# Reading a minibinder's interface with signal peptidase I

An aspartate stands out at this site on signal peptidase I from Neisseriaceae, placing a negative charge just past a run of nonpolar strand residues. The starting design, a 63-residue minibinder, meets the site mainly with a helix, a strand and the loop between them.

Target sequence: MKHFDFSRKRLLTGFILGLVLIAVKTGYDHAYPNRKLLVGKQVMSCLPWDFYYWDSDRPAGEIKRNDLLIFPARKMQPVIKDGEKIVKMAAGLPGDKVTIRDGIVSINGSVIGDMAYGAKSFSKPMNYWDKEYVLQPNEIFVFGTEYNSYDSRYWGAYPMDLVDGHVSVLF

Starting binder: SEKYAEVYRPPLKGGRVTVIIAVYDKEDINDDDAEPLSPLQITGPLDEEYIRRLVERVLKFAQ

A model of the two together, with the target as the first chain:
């Protein structure tokens, strides 16, 4: 085993520098939590892409229709653990009319999906989720194109102010 | 008015398919710029019977 250059001053300097580097990294991650490359297991997505860039420079008040949003799961148990990061499209914005009728989901009269998977999976009739409503301020309708996407068609609107940011598809 | 549906499904891979159902007004059948009334896209292990029933439900909804 090699003899270390054992100097109290050098050991304290190295320890302090290590603590400073940890603090800087921790502060950077805290200040910029939404600036990272997202890969498969870091987000739950019902979209055809595996790689995203998380861009926090577009705050929630700038959500446009069909933007890809990243947000924490809430009130989705047991299907999705609370706090898990989710990527879905913003299919509905405040003022949009959501109609779910006889297993068909539409927004402003435009059909975007159906309820058949949920009806089978939860053993419910096709009209179980029948509802018509207008998205209120701070409400969005999030949606995925996968047949088993668990989104606003089942659990309703998501609060806009809880959206973490936007994502862009890399590939 | 009368409606019709166009169903697009790219070649199947691994038992999965992406199905796009676009509903048009019959009056727009020759209008290449017509926007569909009820465009729908769904991806998954979808069989022919499910797709047929889905098209029927979408057309009924569009009435």
């Amino acid at each position: 085993m090699k003899h270390f250059d054992f100097s109290r001053k050098r050991l304290l300097t190295g320890f302090i520098l290590g603590l400073v580097l940890i603090a800087v990294k921790t502060g950077y991650d805290h200040a910029y939590p939404n600036r990272k490359l997202l890969v498969g297991k870091q987000v739950m997505s019902c979209l055809p892409w595996d790689f995203y860039y998380w861009d926090s420079d577009r705050p929630a008040g700038e959500i446009k229709r069909n933007d890809l949003l990243i947000f924490p799961a809430r009130k989705m148990q047991p299907v999705i653990k609370d706090g898990e990061k989710i990527v879905k499209m913003a299919a509905g914005l405040p003022g949009d009319k959501v109609t779910i009728r006889d297993g068909i989901v539409s927004i402003n009269g435009s059909v975007i999906g159906d309820m058949a998977y949920g009806a089978k999976s939860f053993s419910k009739p096709m009209n179980y989720w029948d509802k018509e409503y207008v998205l209120q301020p701070n409400e969005i309708f999030v949606f995925g194109t996968e047949y088993n996407s668990y989104d606003s068609r089942y659990w309703g609107a998501y609060p806009m102010d809880l959206v973490d940011g936007h994502v862009s598809v890399l590939f | 008015s009368e409606k019709y549906a166009e169903v697009y499904r790219p070649p199947l891979k691994g038992g999965r398919v992406t199905v796009i159902i676009a509903v048009y007004d019959k009056e727009d059948i020759n209008d290449d710029d017509a926007e569909p009334l009820s465009p729908l896209q769904i991806t998954g292990p979808l069989d022919e019977e499910y797709i047929r029933r889905l098209v029927e439900r979408v057309l009924k909804f569009a009435q």

Each mutant is made from the template, meaning the best binder so far, and is compared with it. All structures and changes in binding described here come from computation, with no measurement behind them.

## The binder's helix, strand and connecting loop

Problem: In the binder's helix, L54 rests against the target's aspartate, D114, while F61 covers target R101, I104, S106 and V111. What does L54F/F61I do?

Solution: The modelled interaction gets much weaker, and no reliable pose emerges. A ring at position 54 may crowd the aspartate, but this pair does not separate the two mutations.

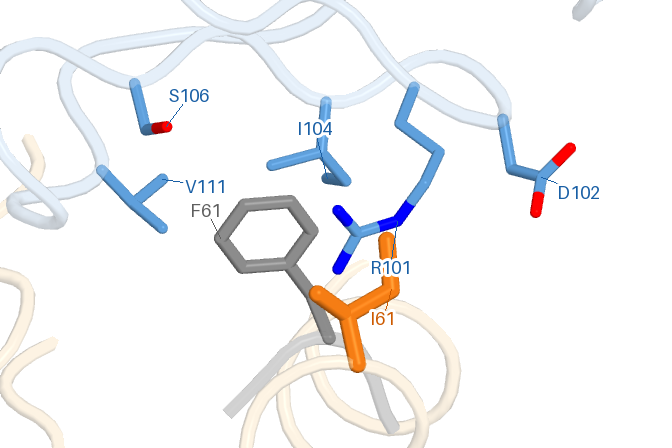
F61I is overlaid on the template's pose, with the old side chain gray, the new one orange, and target R101, D102, I104, S106 and V111 blue. Throughout, dashed lines are the polar contacts of just the one model drawn; only those that persist from model to model count as bonds in the text.

Problem: Binder L46, in the loop, lies against target Y147. How does L46Y fare?

Solution: Predicted binding weakens sharply. The mutant cannot be placed with confidence, so it is only an inference that tyrosine is too large or polar for the leucine's spot.

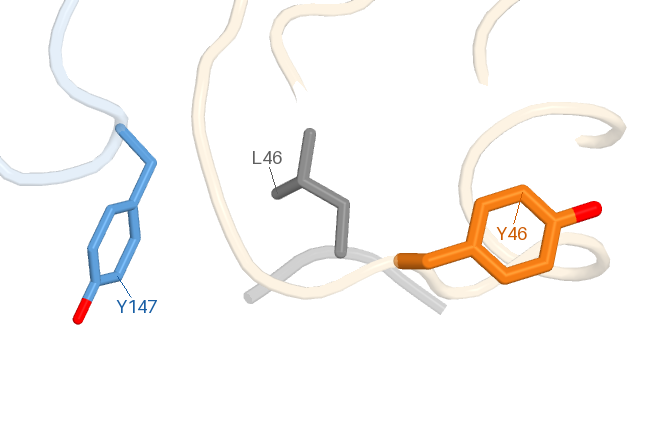
L46Y is shown on the template's pose beside target Y147.

Problem: Binder R57 forms a salt bridge with target D114 and touches target I104 and M126, while binder L54 meets the same aspartate. What follows from L54Y/R57I?

Solution: The result is a far weaker modelled interaction, with no dependable pose. Bulk at 54 could be responsible, as could a short, branched side chain at 57.

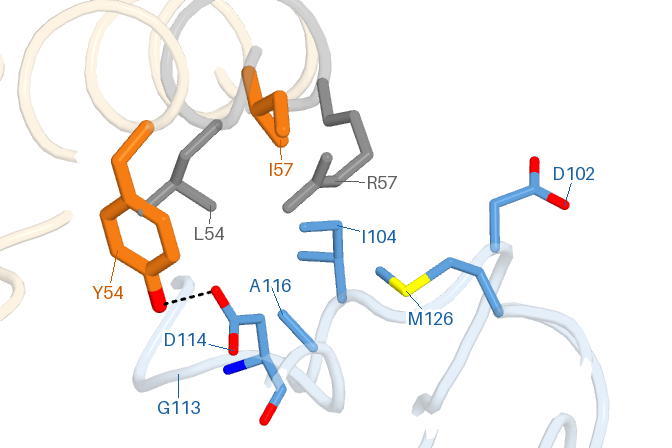
L54Y/R57I appears with target residues including I104, D114 and M126.

Problem: On the binder's strand, I42 contacts target Y147. What happens with I42F?

Solution: This mutant is predicted to bind much more weakly, and its placement is uncertain. Both side chains are hydrophobic, which suggests that the trouble is the ring's size or shape.

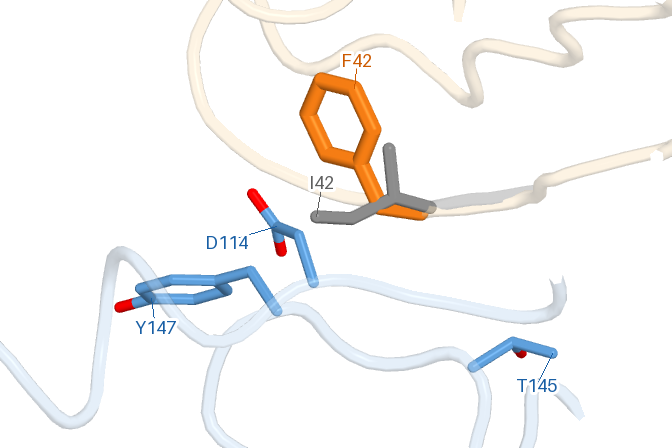
I42F is superimposed on the template's pose near target D114, T145 and Y147.

Problem: Binder L40, on the same strand, lies across target V111, I112 and G113. What is the effect of L40F?

Solution: The modelled interaction stays about the same, and the template is kept. Phenylalanine touches the same three residues, so this patch seems to accept either hydrophobic shape.

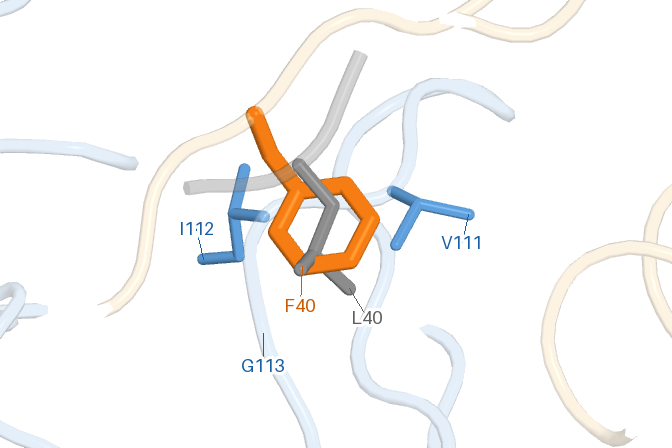
L40F is drawn with target V111, I112 and G113.

Problem: Y50, in the binder's helix, makes a hydrogen bond to target D114. How does the complex respond to Y50F?

Solution: It becomes far weaker in the model, leaving no trustworthy pose. Phenylalanine lacks only the hydroxyl, so that group's bond to the carboxylate is probably an anchor.

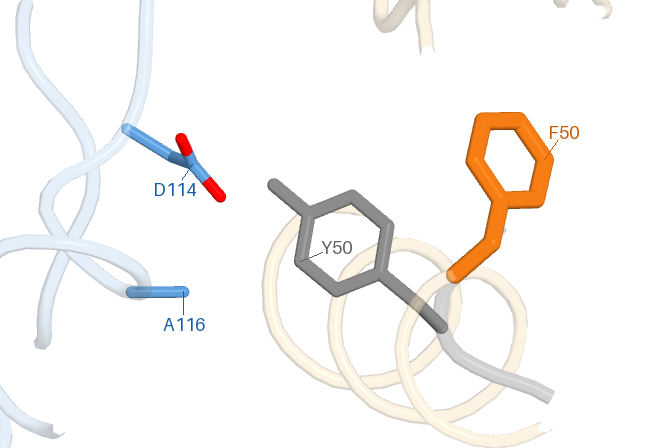
Y50F is laid onto the template's pose next to target D114 and A116.

Problem: G44 ends the binder's strand and only grazes target Y147. What comes of G44W?

Solution: Computed binding weakens greatly, and no clear arrangement is found. Tryptophan may not fit, or the backbone may need glycine's freedom as it enters the loop.

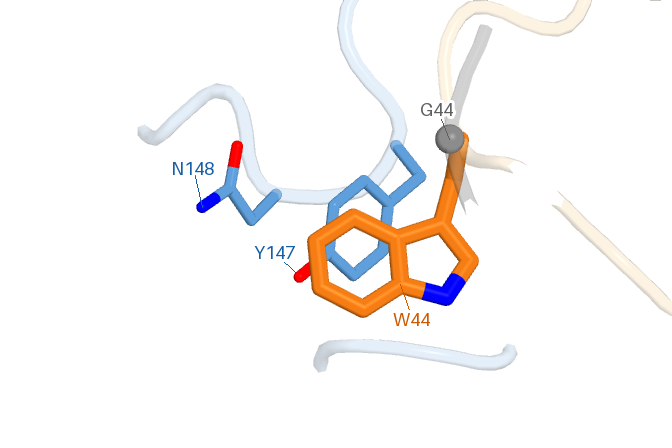
G44W is placed on the template's pose with target Y147 and N148.

## The rim of the interface and beyond

Problem: At the strand's other end, binder L37 brushes target G109 and S110. Does L37M change anything?

Solution: Predicted strength hardly moves, so the starting design remains the template. Methionine just skims target S110, probably too lightly to matter.

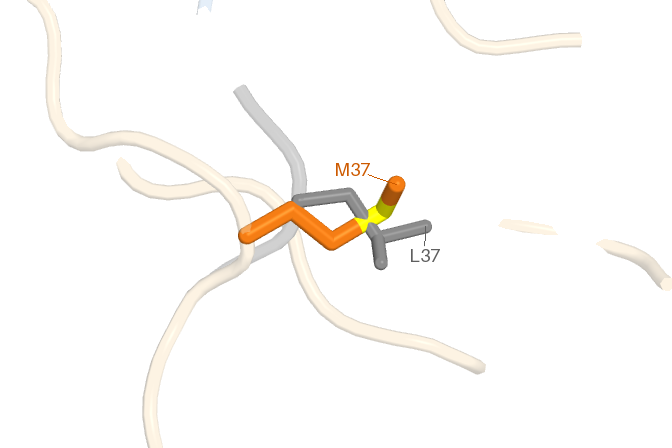
L37M is shown with no target residue close enough to draw.

Problem: Binder A22, on another strand, has no lasting contact with the target. What does A22Q do?

Solution: The modelled interaction gets stronger, and this mutant becomes the template. Glutamine makes no steady contact either, so the contacts do not explain the gain.

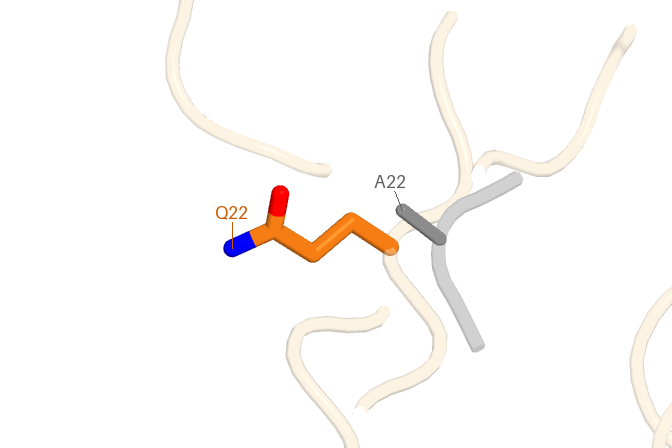
A22Q appears without any target residue in range.

Problem: E49 sits in the binder's helix without a steady target partner. How does the shorter acid of E49D fare?

Solution: Binding is predicted to be much the same, and the mutation is left behind. D49 also lacks a partner, and although binder Y50 now packs against target D114, that brings no evident benefit.

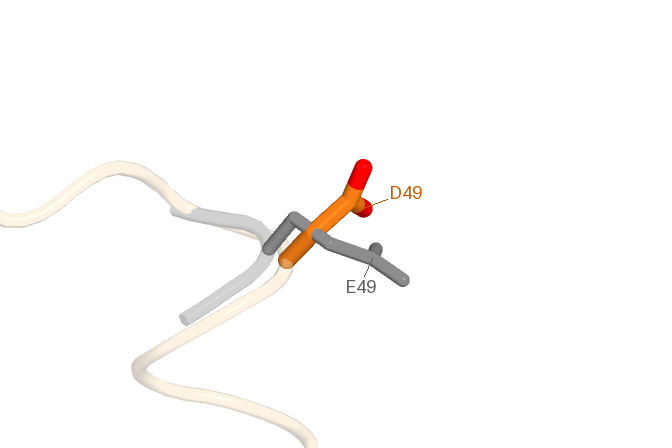
E49D is pictured with no target residue nearby.

Problem: Binder N30 lies in a loop and makes no persistent target contact. What happens when N30D adds a negative charge?

Solution: The modelled interaction holds level, and the template stands. The new aspartate does not engage the target, which probably explains the indifference.

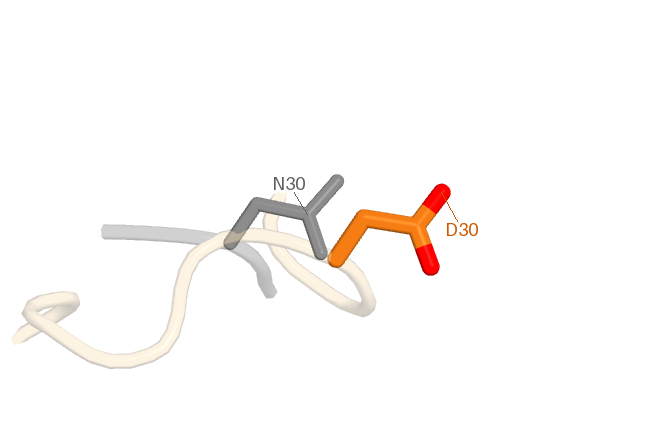
N30D is shown, with the target too distant to draw.

## The target's strands and their edges

Problem: Binder R57 reaches target I104 and M126 and pairs with target D114. What follows from R57K, which keeps the charge?

Solution: Little changes in predicted strength, and arginine stays. Lysine retains only the contact with target I104, while binder Y50 gains packing against target D114. The salt bridge therefore looks dispensable, at least with lysine here.

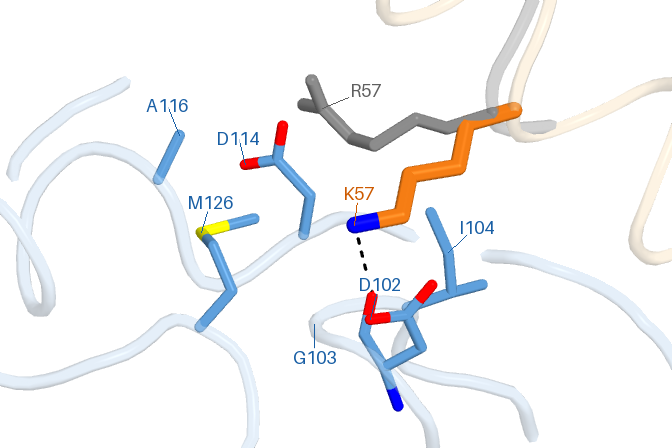
R57K is drawn among target residues including I104, D114 and M126.

Problem: P39, in the binder's contacting strand, lightly touches target S110 and V111. What is the effect of P39I?

Solution: A much stronger modelled interaction makes this the new template. Isoleucine itself only grazes target V111 and I112, but neighbouring binder S38 now rests against target S110. Proline restricts the backbone and lacks an amide hydrogen, so replacing it may let the strand settle more closely along the target.

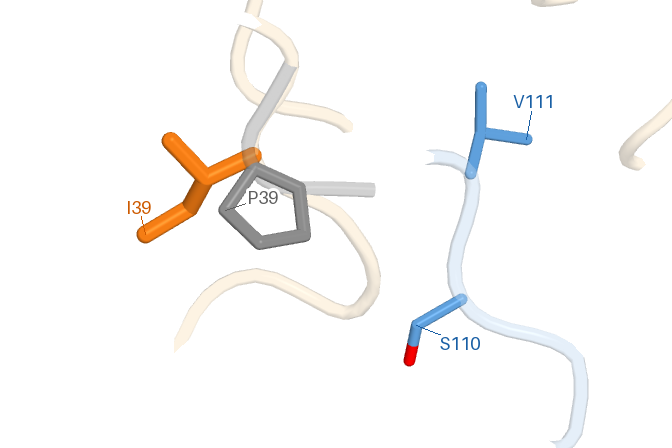
P39I appears beside target S110 and V111.

Problem: Neither P10, in the binder's first strand, nor A62, near the end of its helix, holds a steady target contact. How does P10F/A62Q fare?

Solution: Predicted binding strengthens, and both mutations join the template. Q62 forms a hydrogen bond to the backbone of target G109, whereas F10 finds no lasting partner. That bond is a plausible cause, though neither mutation is tested alone.

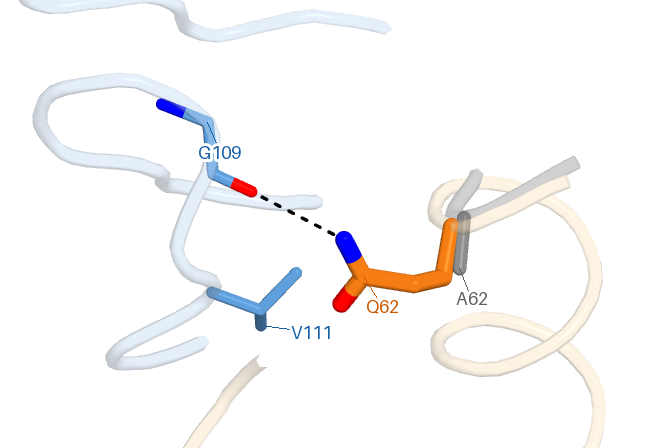
A62Q is shown with target G109 and V111.

Problem: Binder S38 touches target S110 and V111 and hydrogen-bonds to the latter's backbone. From the helix, binder V58 meets the same valine. What does S38L/V58Y do?

Solution: The modelled interaction gets far weaker, so the pair is dropped. L38 keeps only its packing against target V111. Y58 contacts target I104, V111 and D114, with hydrogen bonds to target G113 and D114, and binder K13 gains a salt bridge to target D50. However, binder L37 loses its backbone hydrogen bond to target S110, and binder L40 leaves target I112 and G113. The larger side chains may pry the strand away at a cost the new contacts cannot repay.

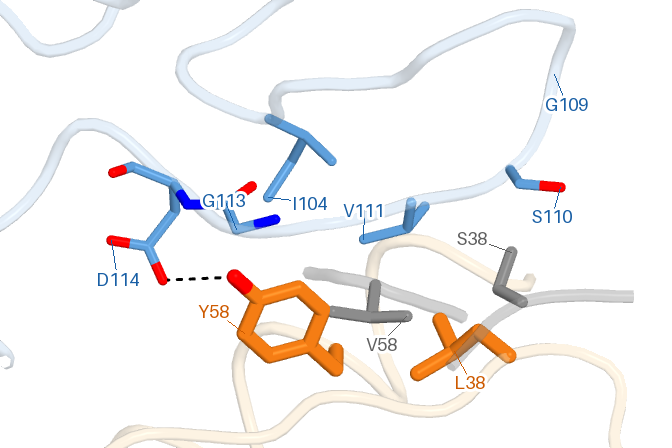
S38L/V58Y is drawn with target residues including I104, S110, V111, G113 and D114.

Problem: Binder F61 now spreads over target T99, R101, I104, S106 and V111, while binder Q22 has no steady partner. What comes of Q22A/F61A?

Solution: Computed strength is roughly unchanged, and the template is retained. A61 touches only target I104, and A22 makes no steady contact. The ring's broad coverage may be worth less than it looks, though the paired change clouds this, and the contacts do not explain why undoing A22Q shows no cost.

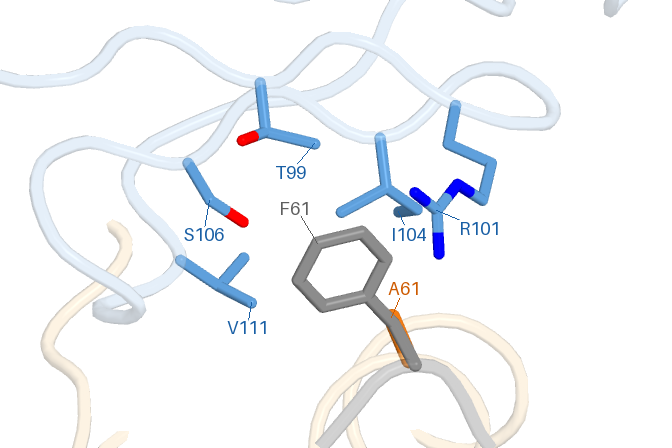
F61A appears with target T99, R101, I104, S106 and V111.

Problem: Binder Y50 hydrogen-bonds to target D114 and touches target A116, with binder L54 also against the aspartate. What happens with Y50F/L54F?

Solution: The interaction is far weaker in the model, with no credible pose, and the template stays. Y50F alone has a similar effect in the starting design, so the missing hydroxyl may suffice, leaving the share of L54F unknown.

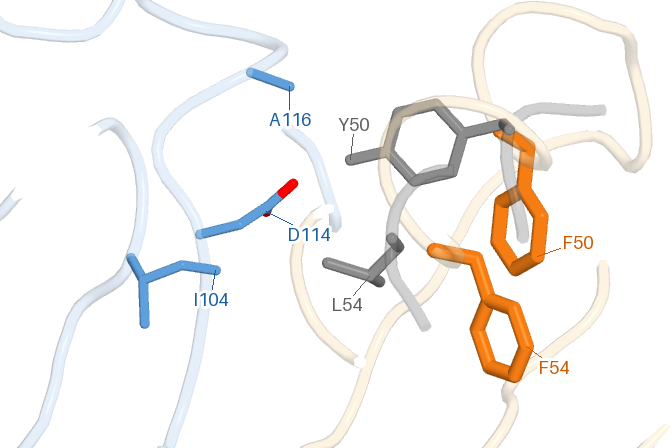
Y50F/L54F is overlaid on the template's pose near target I104, D114 and A116.

## The whole interface

The best design overall is P10F/A22Q/P39I/A62Q. Its modelled interaction is much stronger than that of the starting binder, and its interface is predicted with confidence.

Final binder: SEKYAEVYRFPLKGGRVTVIIQVYDKEDINDDDAEPLSILQITGPLDEEYIRRLVERVLKFQQ

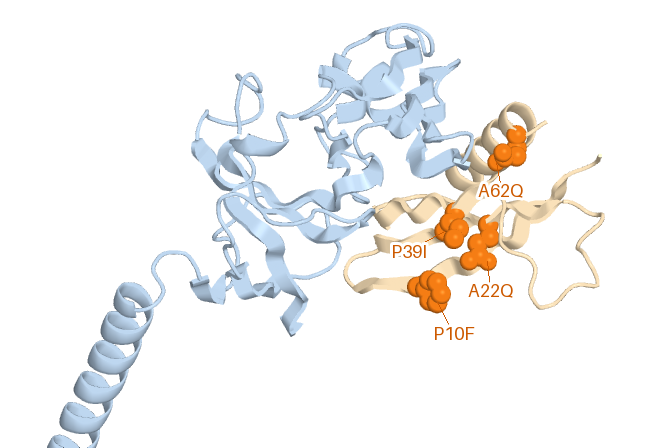
The final complex shows the target in pale blue and the binder in pale orange, with orange spheres for side chains that differ from the start.

The predictions favor a binder strand lying closely along the target. Binder L37 and S38 hydrogen-bond to target S110 and V111, and the backbone of binder T43 pairs with target T145 and Y147. Isoleucine is much preferred to proline at 39, and either leucine or phenylalanine serves at 40. Around target Y147, the favored binder residues are the compact I42, G44 and L46. Binder R16 supplies a salt bridge to target E146, though its value is untested.

On the helix, the predictions favor tyrosine at 50, with its hydroxyl directed at target D114, and leucine beside it at 54. Position 57 takes arginine or lysine, and 61 may not need a ring. Glutamine at 62 reaches the target's backbone, although its benefit is seen only together with F10.

The predictions argue against removing the hydroxyl at 50 or putting aromatic bulk at 42, 44 or 46. Rings at 54 and larger residues at 38 and 58 also look risky, though that evidence comes only from paired mutations.